# Designing an antibody Fv against a Devosia DUF4189 protein

The target was a DUF4189 domain-containing protein from unclassified Devosia.

Target sequence: MRQTVLAALLMLAGLLGTMREAVAYTAVAVSGSLAYGFCNNMQSQGEADSCALSYCQQGAADPDTCAIGLRSEPTGNYALAIGGGSWGVAMGQSQADADRDALGYCANSACAVVARWTEGIVRGN

Starting Fv, numbered sequentially along each chain: VH: QVQLVQSGAEVKKPGSSVKVSCKASGGTVQLYGISWVRQAPGQGLEWMGSILIIFRTANYAQKFQGRVTITADESTSTAYMELSSLRSEDTAVYYCARSQNNHLLHWGQGTLVTVSS VL: DIQMTQSPSSVSASVGDRVTITCRASQGIDKSLNWYQQKPGKAPKLLIYAADYLRSGVPSRFSGSGSGTDFTLTISSLQPEDFATYYCQQIKSGVTFGQGTKVEIK

Backbone model:
């Protein structure tokens, strides 16, 4: 009696799972003296927060006061302005509108836009 | 969208205190102030003070210094305004507003406080 | 304290009229002036900031001008929804509102 062993190569066709977009996270940290840290395109909100806090702490004369002031938002154009001990934040349908309103709310001749970002969160099932 | 919800109307006796709450929800901007503005019946707007919520730094109008206390609980996104030694002229609608450098961008619905004996 | 005086206290106007409201500061405030609109039973709404910047979403018939102590809010062609009370606000040093200007139907 001869037993023939056939080695079958089974190629496992993997099911293509639905891969949804990576959500990019943004955070801005500010200190009581308005030093700031800005991080975007992060893989999680926790990473964005830690990144922003680290940059705020490196730049601040008062690093213990650094706190998260902004996080990811719905789709829109955002600007942060700082200057003269003042600040302003705005969202607009264009970056120019956001910049203008942020500078306007900052309301000081020393104000400058220090961070700009565009948020778009696409979520899948 | 940003929404501010205030506590309900109150009727108070002269000499007592009132504490009005203002809960902010919506939006992800944490760097903002909560300002308190009152309006007596048929009268104009009167700024009372503000607090920068993440730092809990409060500023007051001189007229209310010593009678008003503004506080915040960042964990609940809620600000409080307490007015003591109430008089009949303190009868007003009390508004909270989310602010940036005293630009009052989003307003609560208002809280009527009536002071009567 | 910086006092803000509005004039007139009230104005009667018809739809389509040009309406001008003035606000005077007791001392110089540069362009640190805002304008608010309040309809009966509603909270105020910010229209104009930094004296002449129109807030996003506010109709272009509203405009602001001025610097220093004298400021103007203009409605170029009054609409039915513009009948309201208007307040100026200074933010240069502390915060002070004007006493308001009521715009009503003639």
């Amino acid at each position: 009696m001869r037993q023939t062993v056939l080695a079958a190569l089974l190629m496992l066709a993997g099911l293509l799972g639905t891969m949804r977009e990576a959500v990019a996270y943004t955070a801005v940290a500010v200190s009581g003296s308005l030093a700031y840290g800005f991080c975007n395109n992060m893989q999680s909100q926790g990473e964005a927060d830690s990144c922003a806090l680290s940059y705020c702490q490196q730049g601040a004369a008062d690093p213990d006061t650094c706190a998260i002031g902004l996080r990811s938002e719905p789709t829109g154009n955002y600007a942060l302005a700082i200057g003269g001990g003042s600040w302003g934040v705005a969202m607009g349908q264009s970056q120019a509108d956001a910049d203008r309103d942020a500078l306007g709310y900052c309301a000081n001749s020393a104000c400058a836009v220090v961070a700009r970002w565009t948020e778009g969160i696409v979520r899948g099932n | 969208q940003v929404q501010l919800v205030q506590s309900g109307a109150e009727v108070k006796k002269p000499g007592s205190s009132v504490k009005v709450s203002c809960k902010a929800s919506g939006g992800t901007v944490q760097l903002y102030g909560i300002s308190w503005v009152r309006q007596a019946p048929g009268q104009g707007l009167e700024w009372m003070g503000s607090i920068l919520i993440i730092f809990r730094t409060a500023n007051y109008a001189q007229k209310f210094q010593g009678r008003v206390t503004i506080t915040a609980d960042e964990s609940t996104s809620t600000a409080y305004m307490e007015l003591s030694s109430l008089r009949s002229e303190d009868t007003a609608v009390y508004y909270c507003a989310r602010s940036q450098n005293n630009h009052l961008l989003h307003w609560g619905q208002g809280t009527l406080v009536t002071v009567s004996s | 304290d910086i006092q803000m005086t509005q004039s007139p206290s009230s104005v009667s106007a018809s739809v389509g009229d040009r309406v001008t409201i003035t606000c005077r500061a007791s001392q110089g405030i540069d362009k640190s002036l805002n304008w608010y609109q309040q309809k009966p039973g509603k909270a105020p709404k910010l229209l104009i900031y930094a004296a002449d910047y129109l807030r996003s979403g506010v109709p272009s018939r509203f405009s602001g001008s001025g610097s220093g102590t004298d400021f103007t809010l203009t409605i170029s062609s009054l609409q039915p929804e513009d009948f309201a009370t208007y307040y100026c606000q200074q933010i240069k040093s502390g915060v002070t509102f004007g006493q308001g200007t009521k715009v009503e139907i003639k």

All structures and binding outcomes here were predicted by computer, not measured.

## Around target Tyr105, Trp87 and the Ala67–Gly69 strand

The first mutant combined heavy-chain L105V with light-chain R55W and was a far poorer predicted binder than the start. In CDR-H3, Leu105 had rested against target Tyr105, which Arg55 in CDR-L2 only grazed. The mutant could not be placed reliably on the target. Shortening one neighbor of that tyrosine while enlarging another may have spoiled the fit around its ring.

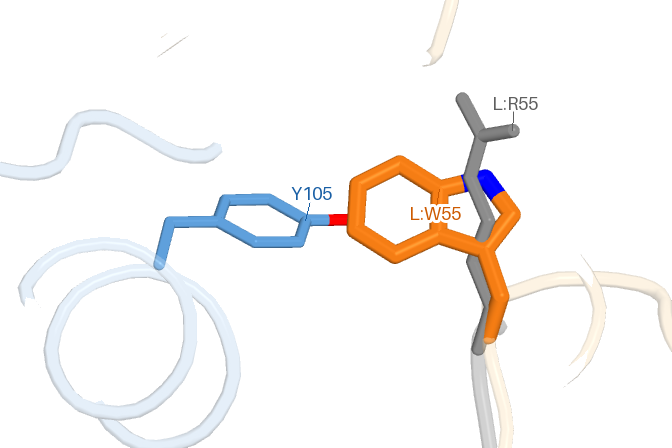
Light-chain R55W beside target Tyr105, with the old side chain gray, the new one orange and the target blue. These views use one predicted model apiece and draw its polar contacts as dashes; a bond that most other predictions lack is treated as absent in the text.

With heavy-chain I54F and H103G, predicted affinity fell sharply, and no dependable complex emerged. Ile54 in CDR-H2 had brushed target Val30 and Ala67–Gly69, while His103 in CDR-H3 lay against target Tyr105 and hydrogen-bonded to its backbone. Glycine has no side chain to take over that role, and phenylalanine may have crowded the strand.

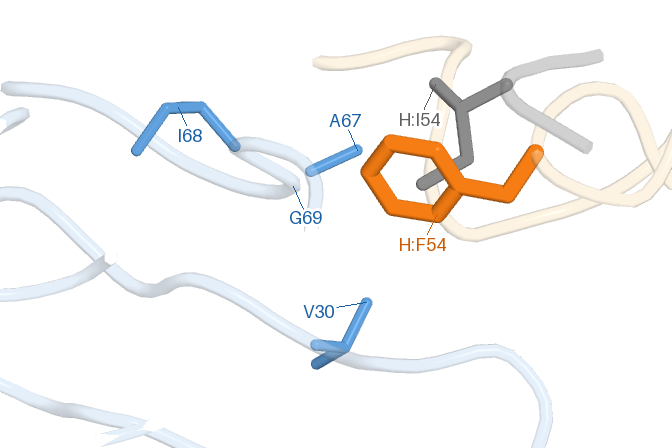
Heavy-chain I54F with target Val30, Ala67, Ile68 and Gly69.

Heavy-chain Y32F plus light-chain S56E was computed to be strongly unfavorable, leaving the binding mode uncertain. The original residues made only glancing contacts, Tyr32 with target Trp87 and Ser56 with target Asp101. Repulsion between the new glutamate and that aspartate was possible, but such light contacts did not explain so large a loss.

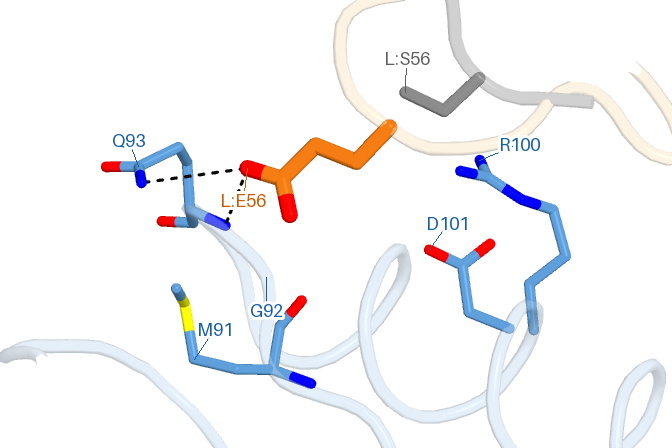
Light-chain S56E near target Met91, Gln93, Arg100 and Asp101.

Heavy-chain L31V and I54E together gave a much poorer predicted binder with no settled orientation. Leu31 in CDR-H1 had nestled against target Val30, Gly69 and Trp87, sharing a backbone hydrogen bond with Gly69. Valine has less reach, and glutamate would have brought a charge to the largely nonpolar patch beside heavy-chain Ile54. Either could have mattered.

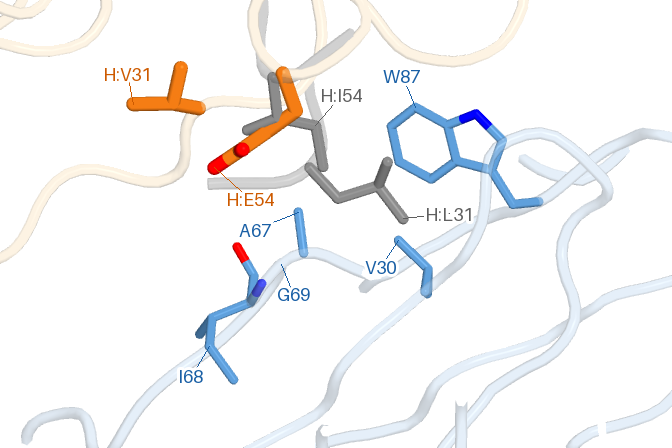
Heavy-chain L31V and I54E with target Val30, Ala67–Gly69 and Trp87.

Next came heavy-chain L52F and S99Y, and predicted affinity fell steeply. Both original side chains sat at the edge of target Trp87. Two added aromatic rings may have overfilled that space or distorted the antibody loops, though there was no trustworthy structure to check. The start remained the running best.

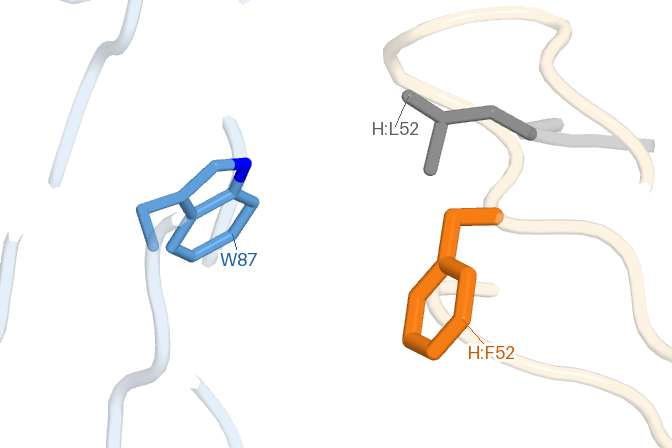
Heavy-chain L52F next to target Trp87.

## CDR-H1 and its neighbors on the target's strands

Heavy-chain V29Y with light-chain L54E was computed to be favorable and became the running best. Val29 had leaned on target Leu70. Tyrosine kept that contact, reached target Tyr78 and Val89, and hydrogen-bonded to the backbone of target Met91. Heavy-chain Thr28 also picked up target Pro74, while heavy-chain Asn101 lost its bond to target Ser86.

Light-chain position 54 had no consistent target contact with either residue. The tyrosine, offering a broad ring and a polar tip, was therefore the likelier contributor, although it was never tested alone.

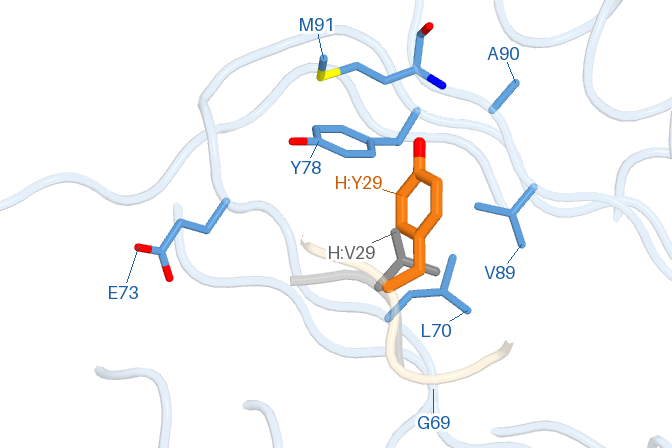
Heavy-chain V29Y among target Leu70, Tyr78, Val89 and Met91.

Adding heavy-chain Y32P and Q100F produced a far poorer predicted binder whose position was unresolved. Gln100 in CDR-H3 had fitted among target Trp87, Val89 and Tyr105 and hydrogen-bonded to the Val89 backbone, something a phenylalanine side chain cannot do. Heavy-chain Tyr32 only skimmed target Trp87, but proline could have bent CDR-H1.

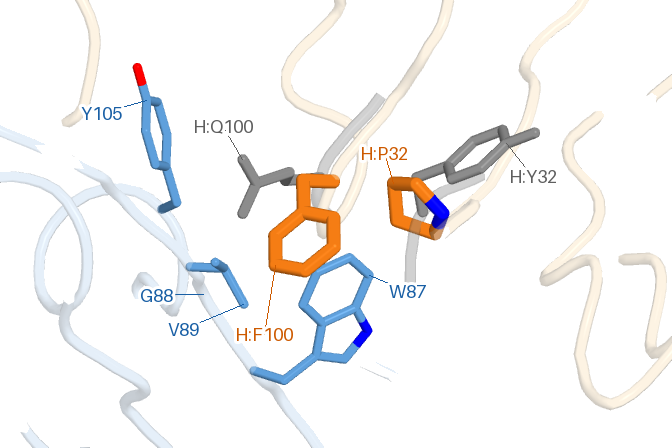
Heavy-chain Q100F and Y32P with target Trp87, Gly88, Val89 and Tyr105.

With heavy-chain L31V, I54V and H103Q, predicted affinity rose, and all three changes entered the running best. The antibody shifted on the target. Val31 lay along target Gly69, Leu70 and Arg71, giving up leucine's contacts with Val30 and Trp87. Val54 sat against target Ile68 and Arg71, where isoleucine had merely brushed Ala67 and Ile68. Gln103 kept histidine's contact with target Tyr105 and added a hydrogen bond to the backbone of target Gly104.

Elsewhere in the heavy chain, framework Glu74 formed a salt bridge with target Arg71, Phe55 met target Ala67, and Asn101 regained its bond to target Ser86. In exchange, heavy-chain Tyr29 left target Tyr78 and Val89, and heavy-chain positions 30 and 31 lost their backbone bonds to target Gly69. The smaller valines may have allowed this new seating. L31V had also appeared in a much poorer mutant, so the accompanying changes evidently mattered.

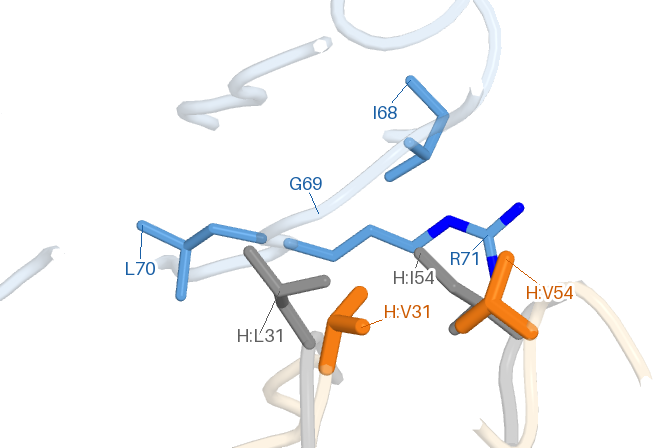
Heavy-chain L31V and I54V along target Ile68–Arg71, with the old binder overlaid on the new pose.

## The light-chain loops and the heavy-chain rim

Heavy-chain L105I and light-chain D30F were computed to be highly unfavorable, with no convincing placement. In the running best, Asp30 of CDR-L1 touched target Asn108 and Ser109 and hydrogen-bonded to both the backbone and side chain of that serine. Phenylalanine was probably a poor match for this polar loop. Isoleucine's different branching could also have disturbed the contact between heavy-chain Leu105 and target Tyr105.

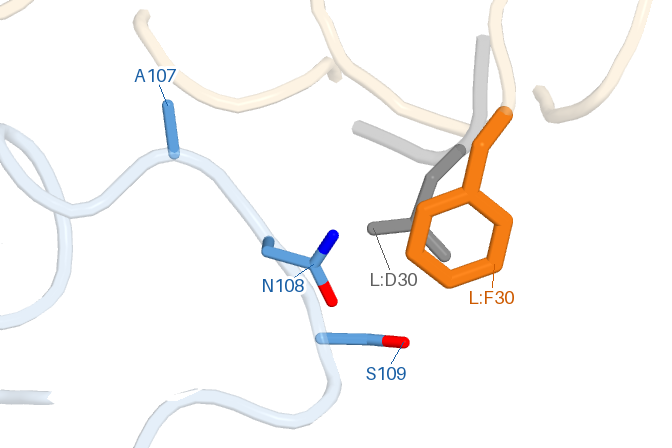
Light-chain D30F beside target Ala107, Asn108 and Ser109.

Pairing heavy-chain V31H with light-chain Y53F made predicted affinity fall a long way, and the new contacts could not be assigned. Tyr53 in CDR-L2 had covered target Arg100, Leu103 and Gly104 on a helix. Phenylalanine removed only its hydroxyl, whereas histidine put a larger polar ring where valine had met target Gly69–Arg71. Crowding there was plausible, but a role for the hydroxyl could not be excluded.

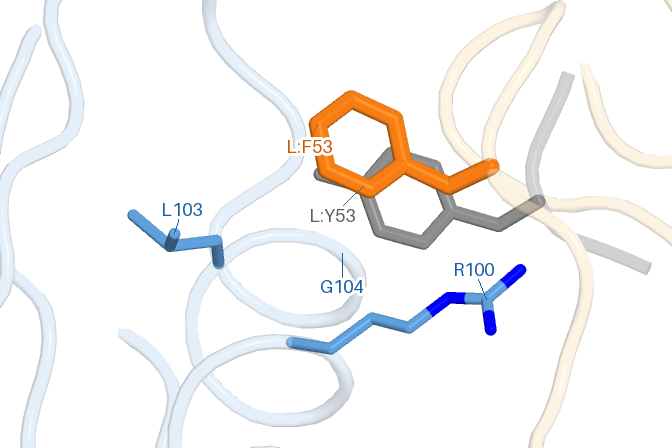
Light-chain Y53F with target Arg100, Leu103 and Gly104.

The mutant carrying heavy-chain F55A and light-chain S32G was a better predicted binder and took over as the running best. Phe55 had pressed against target Ala67 and Ile68, while alanine just reached Ala67. Ser32 had hydrogen-bonded to the backbone of target Ala107, which glycine only grazed. Heavy-chain Tyr29 gained target Ser72, and heavy-chain Val31 lost target Arg71. Since both changed residues gave up contacts, the gain had no obvious explanation, though trimming may have let neighboring loops settle.

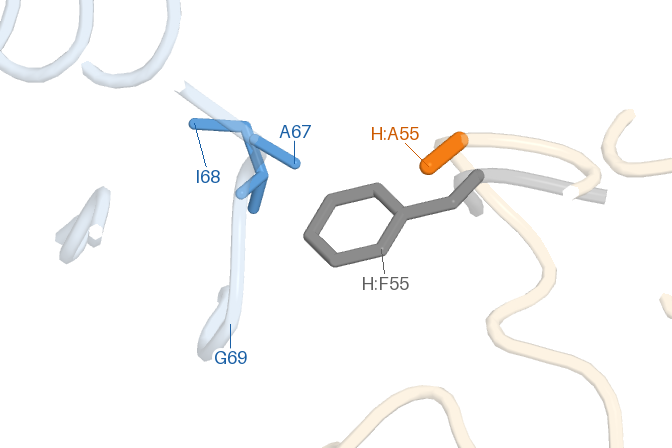
Heavy-chain F55A near target Ala67, Ile68 and Gly69.

## CDR-H3 and the target's Arg71–Pro74 stretch

Heavy-chain T28I, V54Y and Q103D were computed to be very unfavorable and yielded no credible complex. Thr28 had touched target Pro74, Val54 had fitted against target Ile68 and Arg71, and Gln103 had bonded to the backbone of target Gly104. Tyrosine may have been too bulky. Aspartate, shorter than glutamine and normally unable to donate a hydrogen bond, probably suited the end of the target helix poorly.

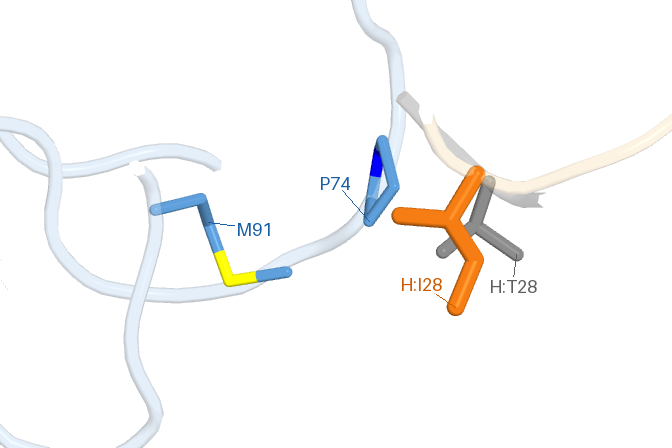
Heavy-chain T28I with target Pro74 and Met91.

After heavy-chain Y32K and Q100S, predicted affinity again fell heavily, and the docking was uncertain. Tyr32 by now rested on target Arg71, so lysine would have put two positive charges together. Serine was probably too short to reproduce Gln100's bond to the target Val89 backbone and its contact with target Tyr105. Both mutants at heavy-chain position 100 also changed position 32, so the effects could not be separated.

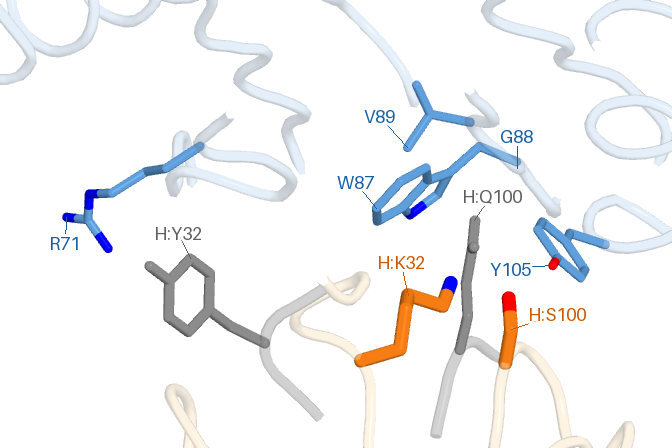
Heavy-chain Q100S and Y32K with target Arg71, Trp87, Val89 and Tyr105.

Heavy-chain N101Y with light-chain Y53Q was a far poorer predicted binder, lacking a well-defined bound structure. Asn101 had linked target Ser86 and the backbone of target Tyr105 through hydrogen bonds. A tyrosine may not have fitted that gap, and glutamine removed the light-chain ring that had lain on the target helix.

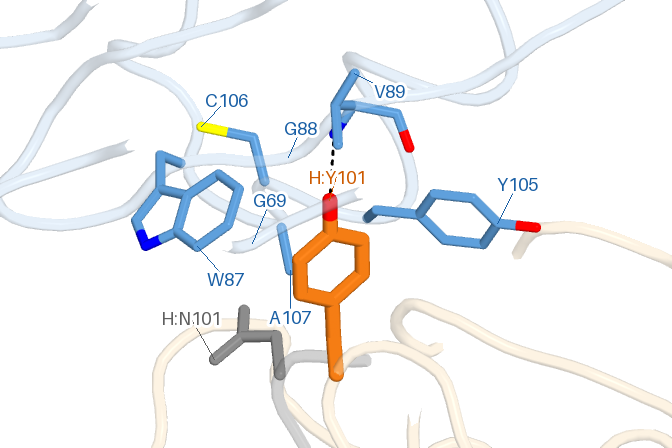
Heavy-chain N101Y near target Trp87–Val89 and Tyr105–Ala107.

Heavy-chain V31T and N101H were computed to be unfavorable, though less severely. Thr31 made firm contact with target Leu70, which valine had only skimmed in the running best. His101 leaned on target Trp87 but made neither of asparagine's hydrogen bonds. The added packing seemingly did not repay the loss of those polar links.

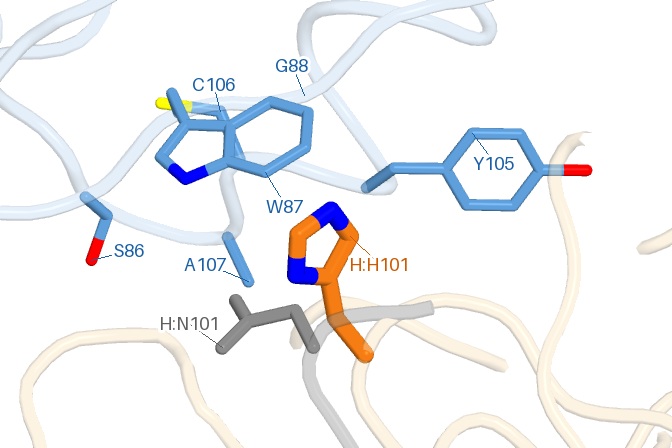
Heavy-chain N101H among target Ser86, Trp87, Tyr105 and Cys106.

With heavy-chain T28N and light-chain D30E, predicted affinity fell sharply, and no reliable arrangement was found. Thr28 had contacted target Pro74, and Asp30 had bonded to target Ser109. Glutamate kept the charge but added a carbon, perhaps overshooting those bonds, while asparagine lacked threonine's methyl group for contact with proline.

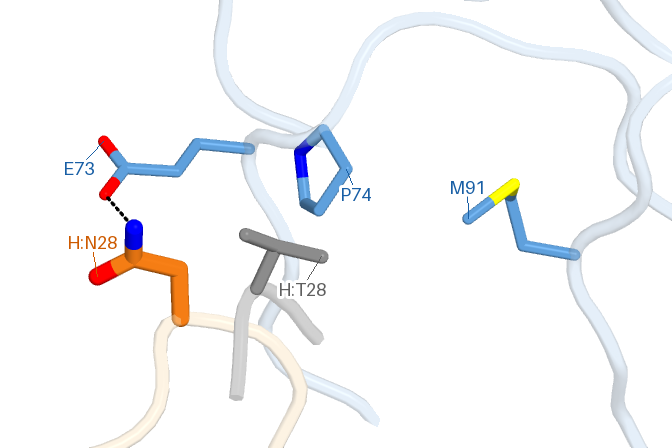
Heavy-chain T28N with target Glu73, Pro74 and Met91.

Combining heavy-chain Y29I and V54E with light-chain Y53T gave a much poorer predicted binder. Tyr29 had spanned target Leu70, Ser72 and Pro74, whereas isoleucine only brushed Arg71. Light-chain Thr53 kept target Arg100 but lost Leu103 and Gly104, and heavy-chain Gln30 lost its backbone bond to target Arg71.

Heavy-chain Glu54 did retain target Ile68 and formed a salt bridge with target Arg71, which heavy-chain Val31 also touched again. Those gains apparently could not offset losing two aromatic surfaces and a backbone bond.

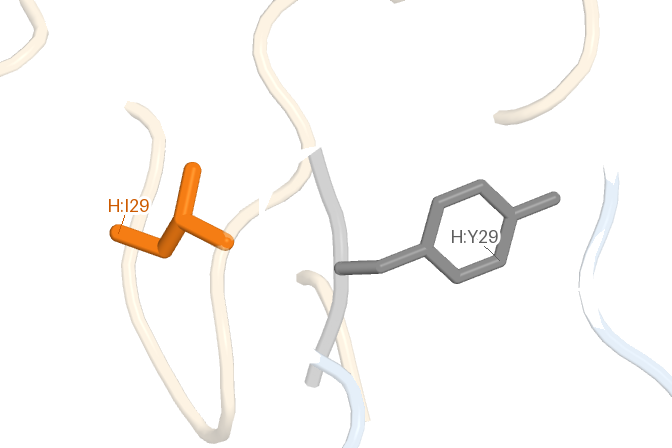
Close-up of heavy-chain Y29I.

## What the predictions favored at this interface

The overall best design carried heavy-chain V29Y, L31V, I54V, F55A and H103Q with light-chain S32G and L54E. It was a far better predicted binder than the start, with a confidently modelled interface.

Final sequence: VH: QVQLVQSGAEVKKPGSSVKVSCKASGGTYQVYGISWVRQAPGQGLEWMGSILIVARTANYAQKFQGRVTITADESTSTAYMELSSLRSEDTAVYYCARSQNNQLLHWGQGTLVTVSS VL: DIQMTQSPSSVSASVGDRVTITCRASQGIDKGLNWYQQKPGKAPKLLIYAADYERSGVPSRFSGSGSGTDFTLTISSLQPEDFATYYCQQIKSGVTFGQGTKVEIK

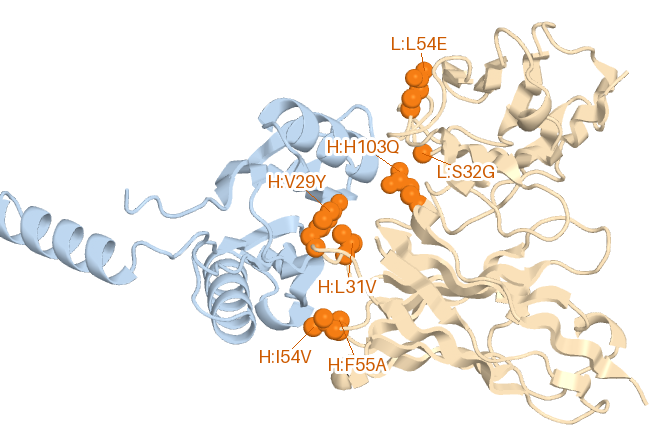
The whole final complex, with the target pale blue, the binder pale orange and side chains that differ from the start as orange spheres.

Along target Ile68–Pro74, the predictions favored a heavy chain with threonine at 28, tyrosine at 29, compact valines at 31 and 54, and a small residue at 55. Target Arg71 was a hub, meeting heavy-chain Tyr32, Val54, the acidic Glu74 and the backbone of Gln30.

Around target Tyr105, they favored amide side chains at heavy-chain 100, 101 and 103, each hydrogen-bonding to target backbone, with heavy-chain Leu105 providing nonpolar contact. Light-chain Tyr49 and Tyr53 laid their rings along the same target helix, and the short, polar light-chain Asp30 held target Ser109.

The predictions disfavored mutants that put an aromatic or acidic residue at heavy-chain 54, replaced the CDR-H3 amides or interface tyrosines, or made even conservative swaps at heavy-chain Leu105 or light-chain Asp30. Every mutant carried several changes, so these preferences were inferred from combinations and were not established for any residue alone.